Editing a minibinder against an Altiarchaeales peptidase A2 domain

The target is the peptidase A2 domain-containing protein from unclassified Candidatus Altiarchaeales, or possibly one domain of it.

Target sequence: MSEAKMEFDYIDNVPIIRATVTNKDKEMSIYFFVDSGADITMIPISAAKRLGFTKWDNKLLFAEGVGGGKIPYFIRKVNISVGNKKFESEIACALSDDVPFLFGRKSFNGTICFNEKRKKIIFNE

Starting binder sequence: MKEDYKYMLEILLRYKGEDGKEEEALLKHYFDSKKEMKEFKEEYKEIMKGQDVSIEFKEKKLQ

Structure prediction before any mutation:
């Protein structure tokens, strides 16, 4: 009996999970690459707009992207549903479409384990 | 994607980094139509209003 544990098979041999991201009455089903090197979950500007984020009136931030370039972004709060768990998370809404969908460490308050032998991602609260 | 993009918008942002020195972010966005590129450019200007950054745009037609 392990109510805190969620396991997901890799997709195409990569640690990708399917999550539902919700902002108010807008939602998206998103395949995220689970990236242990990423602090904050990131989505591209086109996804942010589909979630209804169209006003960008707080402090602009910059992150280092793949390849070393800088990526401008804003932080927004969303609800994320993964498996049978639902939680609130801050995410980076990148002001670029040249970014992947990344699930970052701060979105899950627990442990994330990459089992390469079994090709599974394990979330444990 | 099977289609070649016809237009590219290059965006150069200049801002103060964490150490107080000038830094740059260079972004490239690709479009199939000039209309989409122009609309995105105007949207980007609006997003950056009130932020402490400077913006330069270059519009490029790809062969």

All structures and binding outcomes here are computed predictions, not measurements.

Step 1. Editing the starting binder with L13Y+Y44E is predicted to be very harmful. In the starting design, binder L13 on the first strand rests against target F62 and P72, while binder Y44 on the helix covers target L95 and hydrogen-bonds to its backbone. The variant cannot be placed reliably. Tyrosine may crowd the first site, and glutamate brings charge to the hydrophobic second, so either edit could be responsible. The start remains the running best.

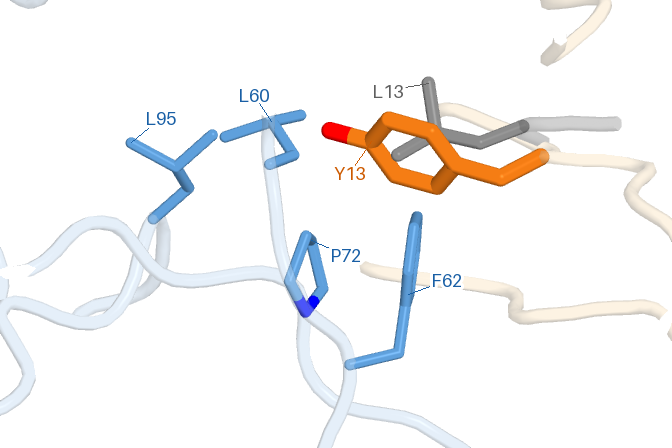
Binder edit L13Y near target L60, F62, P72 and L95, with the old side chain in gray, the new one in orange and target residues in blue. Throughout, dashed lines are the polar contacts of just the one model drawn; some don't hold up in repeat predictions, and the text doesn't count them.

Step 2. With H29F+K60I, the modelled interaction gets stronger. Binder position 29, on the second strand, lies against target S96 as either histidine or phenylalanine, and binder position 60, on the third strand, has no lasting target contact in either form. The less polar ring may fit better, or isoleucine may favor the strand, but the contacts do not settle it. Both edits enter the running best.

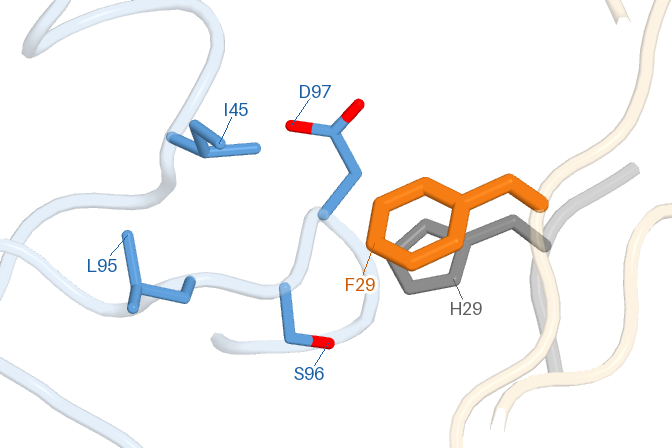
Binder edit H29F beside target I45, L95, S96 and D97.

Step 3. L13F+E24R+F29E+Q51L makes the modelled interaction much weaker. The binder's loop residue Q51 hydrogen-bonds to the backbone of target N58 and L60 and touches L60 and F74. A leucine side chain cannot form those bonds, and it keeps only the F74 contact. Binder F13 retains the old partners, E29 adds a hydrogen bond to target S96, and R24 gives up a faint contact with target K70. Elsewhere, binder L27 and V53 gain contacts, while I47 leaves target L95. The lost backbone bonds are a plausible cause, though not an isolated one.

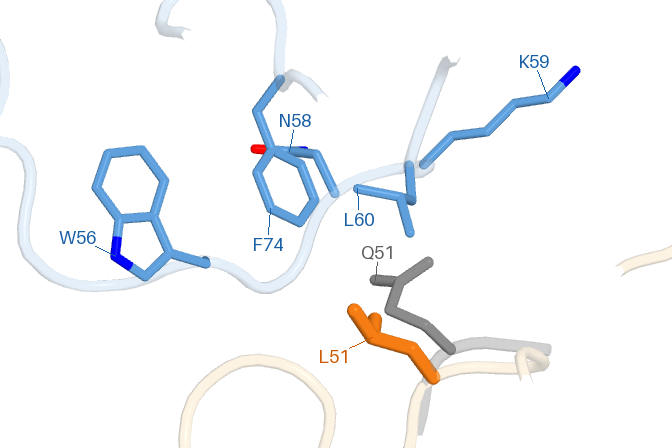
Binder edit Q51L among target W56, N58, K59, L60 and F74.

Step 4. The pair Y15W+A25E is predicted to do serious harm. In the running best, binder Y15 and A25 meet target F62 from neighboring strands, and A25 also touches target K70. Glutamate near a lysine might look attractive, but no dependable binding arrangement emerges. Perhaps there is too little room to enlarge both side chains around the same target ring.

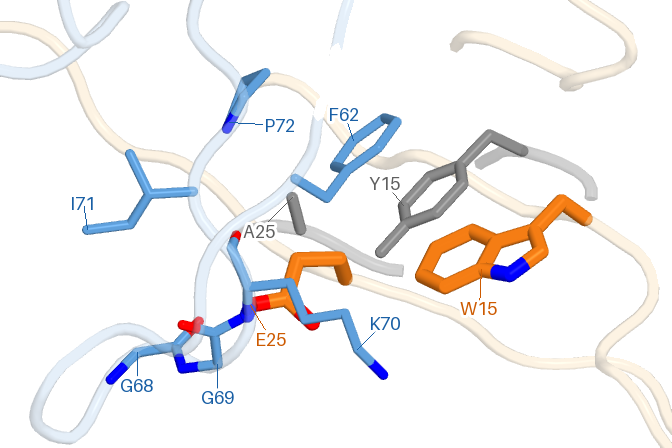
Binder edits Y15W+A25E with target F62, K70, I71 and P72.

Step 5. Under E24D+F40L+Y44F+M48D, the modelled interaction weakens sharply. Before the edits, the binder helix sets F40 against target I45, Y44 against target L95 and M48 against target L60, while binder E24 only grazes target K70. The variant's placement is uncertain. Phenylalanine lacks tyrosine's hydrogen-bonding hydroxyl, and aspartate puts a charge where a nonpolar side chain met leucine. Either could be costly.

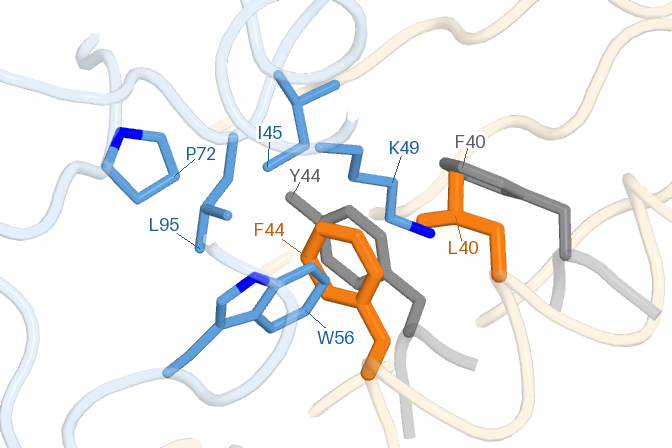
Binder edits F40L+Y44F near target I45, K49, W56 and L95.

Step 6. E23M+E24R+L27W+I47F is predicted to be highly harmful. In the running best, binder E23 forms a salt bridge with target K70, binder L27 sits on target P72, and binder I47 nestles against target W56 and L95. Methionine cannot keep the bridge, and the larger aromatics may overfill their sites. These remain inferences, since the variant yields no trustworthy complex.

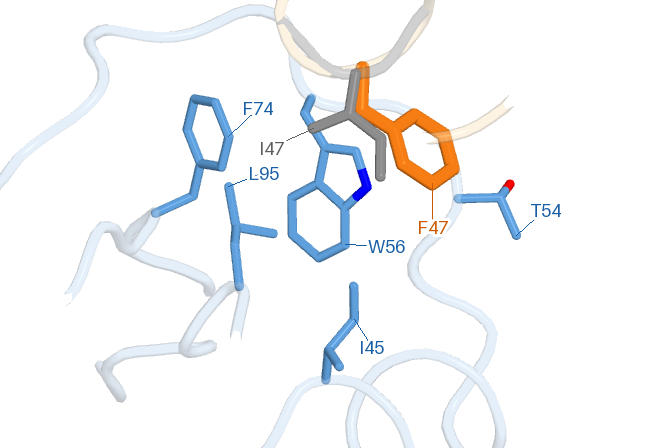
Binder edit I47F, overlaid on the earlier design's pose, with target I45, W56, F74 and L95.

Step 7. E23D+L27V is predicted to be helpful. Both edits shorten side chains on the binder's second strand while preserving their character. Binder D23 keeps the salt bridge to target K70, and V27 touches target S96 as well as P72. Valine favors strands and may let this one settle more closely, although the gain belongs to the pair. Both are carried forward, joining H29F+K60I in the running best.

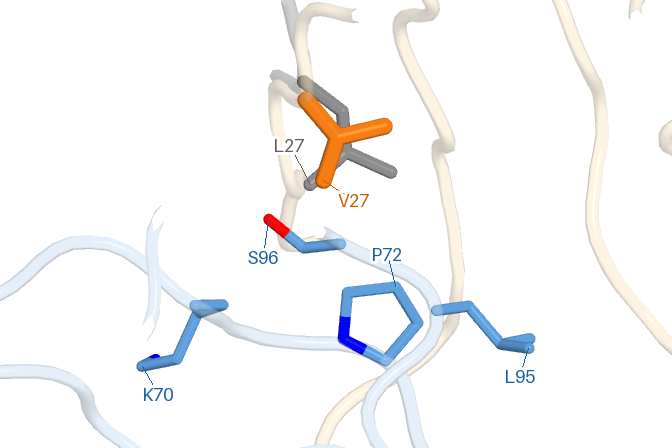
Binder edit L27V beside target K70, P72, L95 and S96.

Step 8. The modelled interaction gets weaker with Y15H+D23E+E24R+A25V. Binder H15 still meets target F62 and E23 still pairs with target K70, while R24 has no regular partner. Binder V25 adds target P72 to the contacts alanine made, but the unedited binder L13 loses target F62. An added contact need not be a gain: the larger valine or the smaller ring may disturb the packing next door.

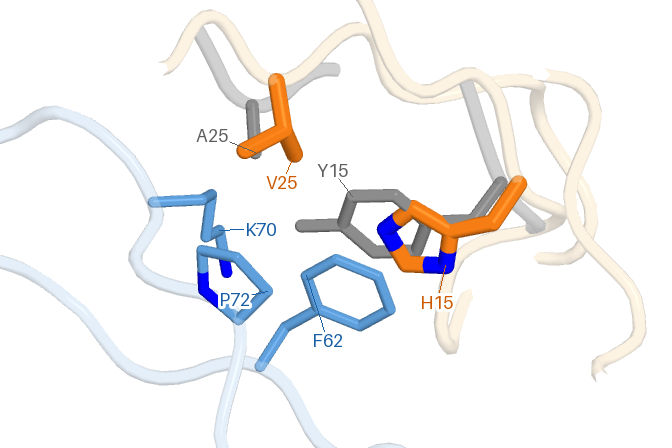
Binder edits Y15H+A25V with target F62, K70 and P72.

Step 9. A25W+I47V leaves the modelled interaction far weaker. Binder A25 had fitted against target F62 and K70, and binder I47 against target W56, F74 and L95. The new contacts cannot be read with confidence. Tryptophan probably needs more space than the alanine site offers, while valine may leave the hydrophobic site under the helix partly empty.

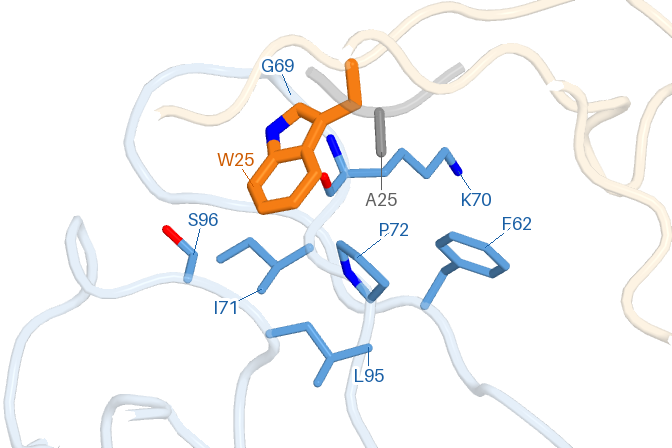
Binder edit A25W among target F62, K70, P72, L95 and S96.

Step 10. The set L13Y+D23H+E24D+I47L is predicted to be very harmful, and the variant finds no convincing position on the target. Tyrosine again adds bulk where binder L13 meets target F62 and P72. Histidine removes the negative charge paired with target K70, which binder E24 only skims. Leucine matches binder I47 in size but branches differently, which might matter against target W56, F74 and L95. The blame cannot be divided among them.

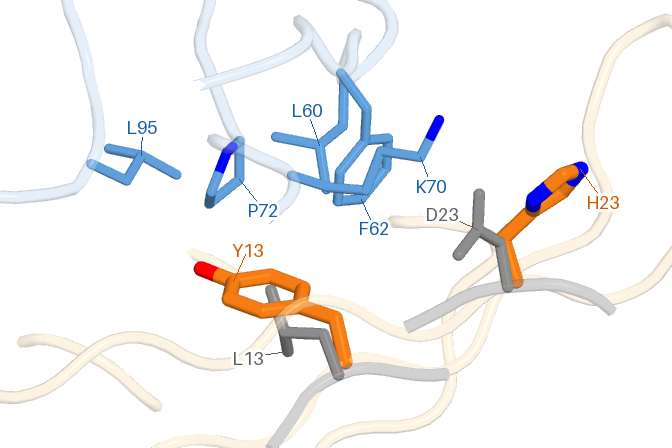
Binder edits L13Y+D23H near target L60, F62, K70 and P72.

Step 11. After Y15H+F29L, the modelled interaction is much weaker. In the running best, binder F29 now spans target I45, S96 and D97, and leucine fails to reach I45. Binder H15 stays on target F62. Binder F40 picks up target I45 and D23 adds packing against target K70, but binder I47 and Q51 lose target L95 and F74 respectively. The smaller strand residues seem to shift contacts as far away as the helix and loop.

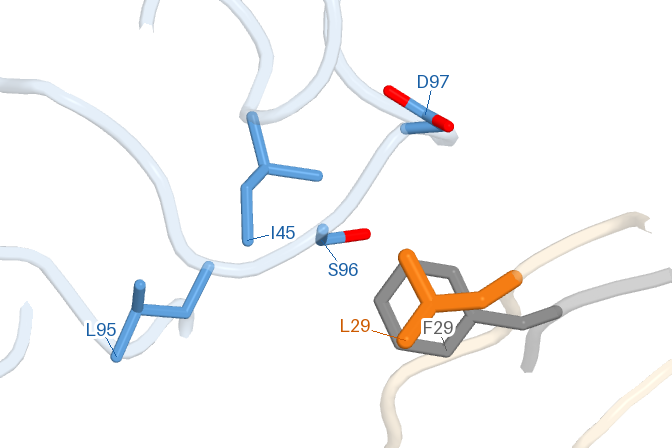
Binder edit F29L beside target I45, L95, S96 and D97.

Step 12. Severe harm is predicted for D23E+A25W+F29K+E43I, with no reliable complex to inspect. Isoleucine cannot maintain the salt bridge from binder E43 to target K49. Lysine replaces the binder ring lying over target I45, S96 and D97, and tryptophan may again crowd target F62 and K70. D23E is the least likely main cause, because glutamate there bridges to target K70 in an earlier running best.

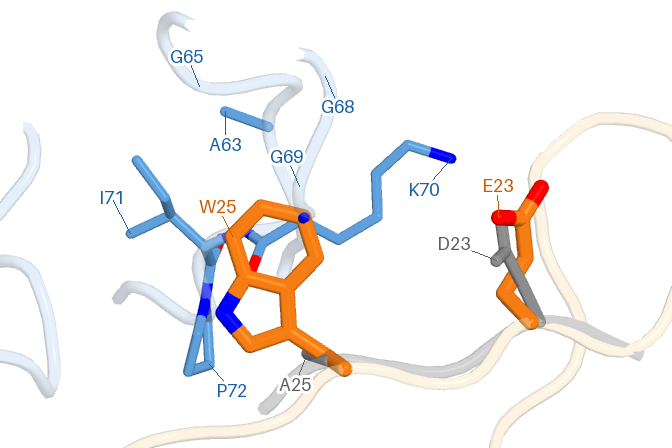
Binder edits D23E+A25W, overlaid on the earlier design's pose, with target G68, G69, K70, I71 and P72.

Step 13. L13D+E24L+L26F+K28R greatly weakens the modelled interaction, and the binder's placement becomes unclear. Most of these sites are peripheral: binder E24 and L26 brush target K70, and binder K28 just reaches target D98. That makes L13D the natural suspect, since aspartate would have to shed water to lie against nonpolar target F62 and P72. The other edits may also contribute.

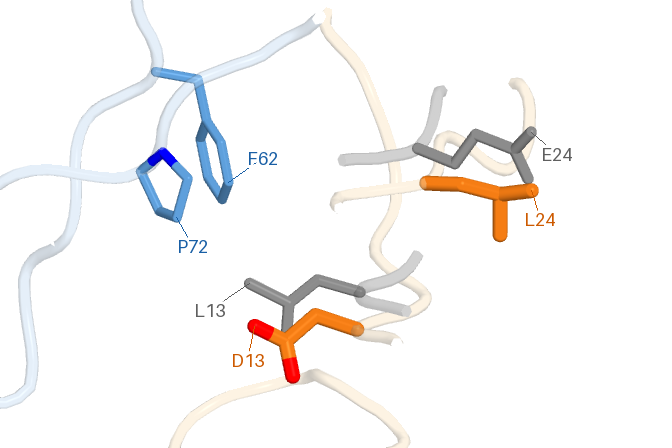
Binder edits L13D+E24L with target F62 and P72.

Step 14. Y15I+E43I is predicted to be strongly harmful. It removes both the binder ring that meets target F62 and the binder charge that pairs with target K49, and no credible bound structure results. Isoleucine can supply neither a flat aromatic face nor a salt bridge, which suggests that hydrophobicity alone is a poor substitute at one or both sites.

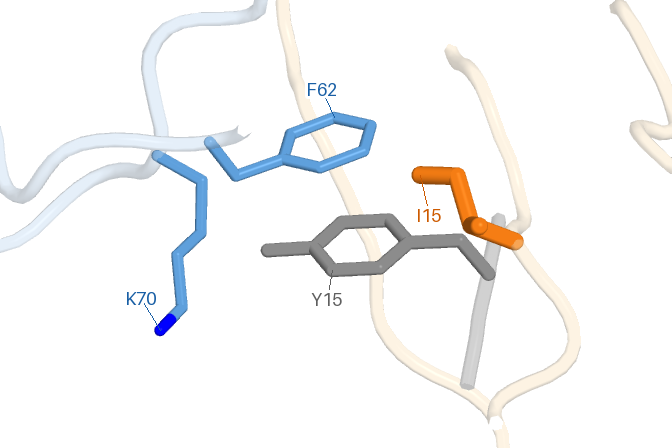
Binder edit Y15I near target F62 and K70.

Step 15. With L13I+G17D+K41R+M48L, the modelled interaction grows stronger. Binder I13 keeps target F62 and P72, and L48 touches target L60, where methionine had also been reaching L95. Binder positions 17 and 41 have no persistent target contact before or after, and binder V53 loses target F62. The contacts therefore do not explain the gain. Isoleucine suits strands and leucine suits helices, so a steadier fold is one possibility. All four edits join the running best.

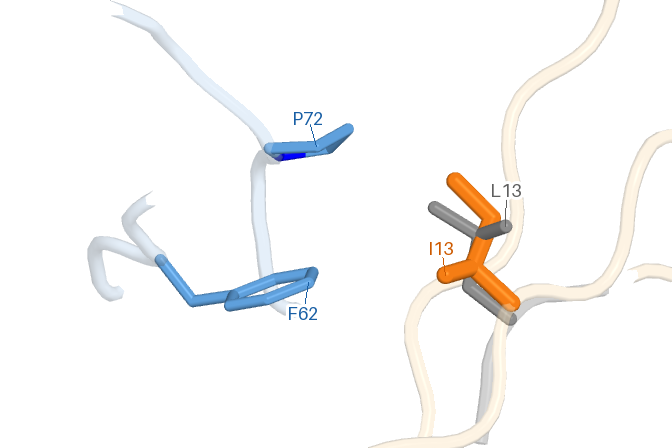
Binder edit L13I beside target F62 and P72.

Step 16. K35E+K49E is predicted to be harmless, leaving the modelled interaction about the same. Binder K35 lies in the helix and binder K49, distinct from the target's K49, in a loop. Neither position engages the target consistently with either charge, which probably explains the tolerance. The edits are not carried forward.

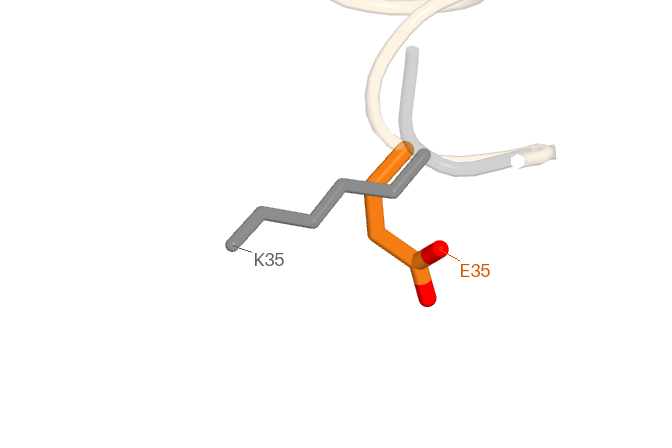
Binder edit K35E, with no target residue close enough to be drawn.

Step 17. The modelled interaction gets far weaker with Y44L+L48R. Binder L44 still touches target L95 but loses tyrosine's hydrogen bond to its backbone, and R48 gives up target L60 without finding another partner. Binder Q51 also slips off target F74. Binder I13, A25 and F29 gain target L60, P72 and L95 respectively, but these strand contacts apparently cannot make up for the losses along the helix and loop.

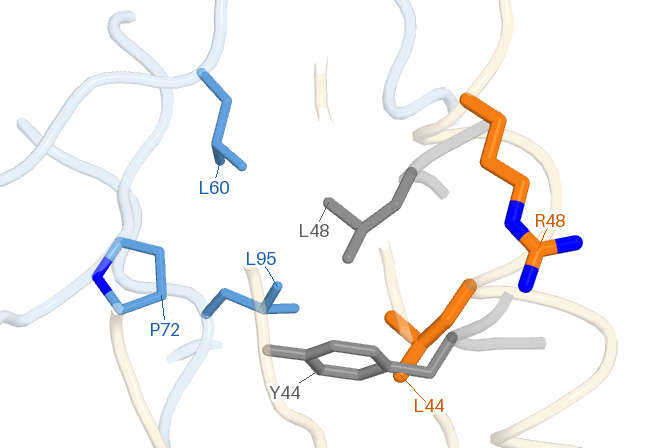
Binder edits Y44L+L48R with target L60, P72 and L95.

Step 18. Y15S+K28H+E43W+Q51I is predicted to be very harmful. Binder I51, like leucine in step 3, keeps target F74 but loses the backbone bonds to target N58 and L60. Binder W43 trades a salt bridge for packing against target I45 and K49. Binder S15 still touches target F62, and H28 stays at the fringe of target D98. Despite some new contacts elsewhere, binder I13 loses target F62, and binder Y44 and I47 lose their packing against target L95. Removing the polar anchors may let the binder shift.

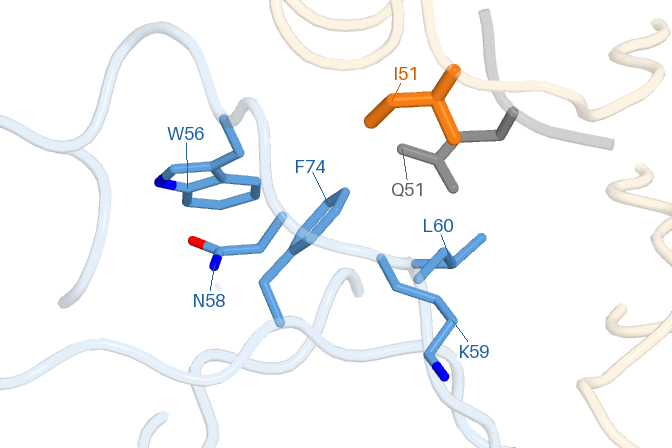
Binder edit Q51I among target W56, N58, K59, L60 and F74.

The overall best is the design from step 15, which carries L13I+G17D+E23D+L27V+H29F+K41R+M48L+K60I. Its modelled interaction is far stronger than that of the start, and its interface is predicted with confidence.

Final binder sequence: MKEDYKYMLEILIRYKDEDGKEDEALVKFYFDSKKEMKEFREEYKEILKGQDVSIEFKEIKLQ

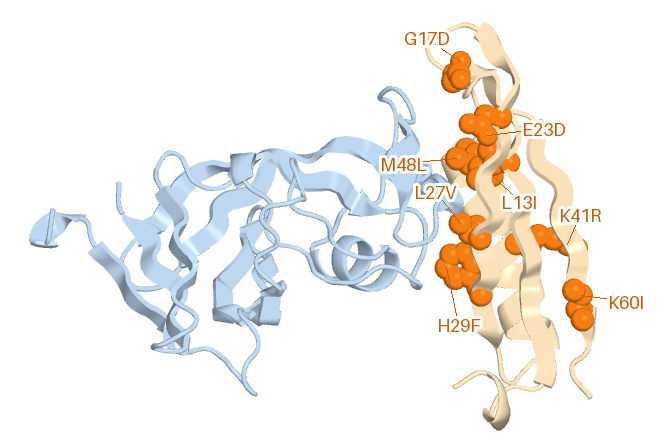
The whole final complex, with the target in pale blue, the binder in pale orange and side chains that differ from the start as orange spheres.

The predictions favor a binder that covers this target's hydrophobic surface with closely fitted side chains. Because every step combines edits, the preference at any one position is an inference. On the binder strands, target F62 and P72 are best served by a medium aliphatic residue at 13, tyrosine at 15, a small alanine at 25 and a compact valine at 27. Phenylalanine at binder position 29 extends the cover to target I45, S96 and D97. On the binder helix, the favored residues are isoleucine at 47, against target W56 and L95, and a nonpolar side chain such as leucine at 48, against target L60.

The predictions also favor polar anchors around that packing. Binder Y44 hydrogen-bonds to the backbone of target L95, and binder Q51 to that of target N58 and L60, while acidic residues at binder positions 23 and 43 pair with target K70 and K49. Designs fare worse in the models when they replace these anchors with nonpolar groups, put bulky aromatics at binder positions 13, 25, 27 or 47, or bring charge to 13, 25, 29, 44 or 48. Every design that replaces binder Y15, A25 or I47 also loses ground, even when the swap looks mild. Charge changes appear better tolerated away from the interface, as at binder positions 35 and 49.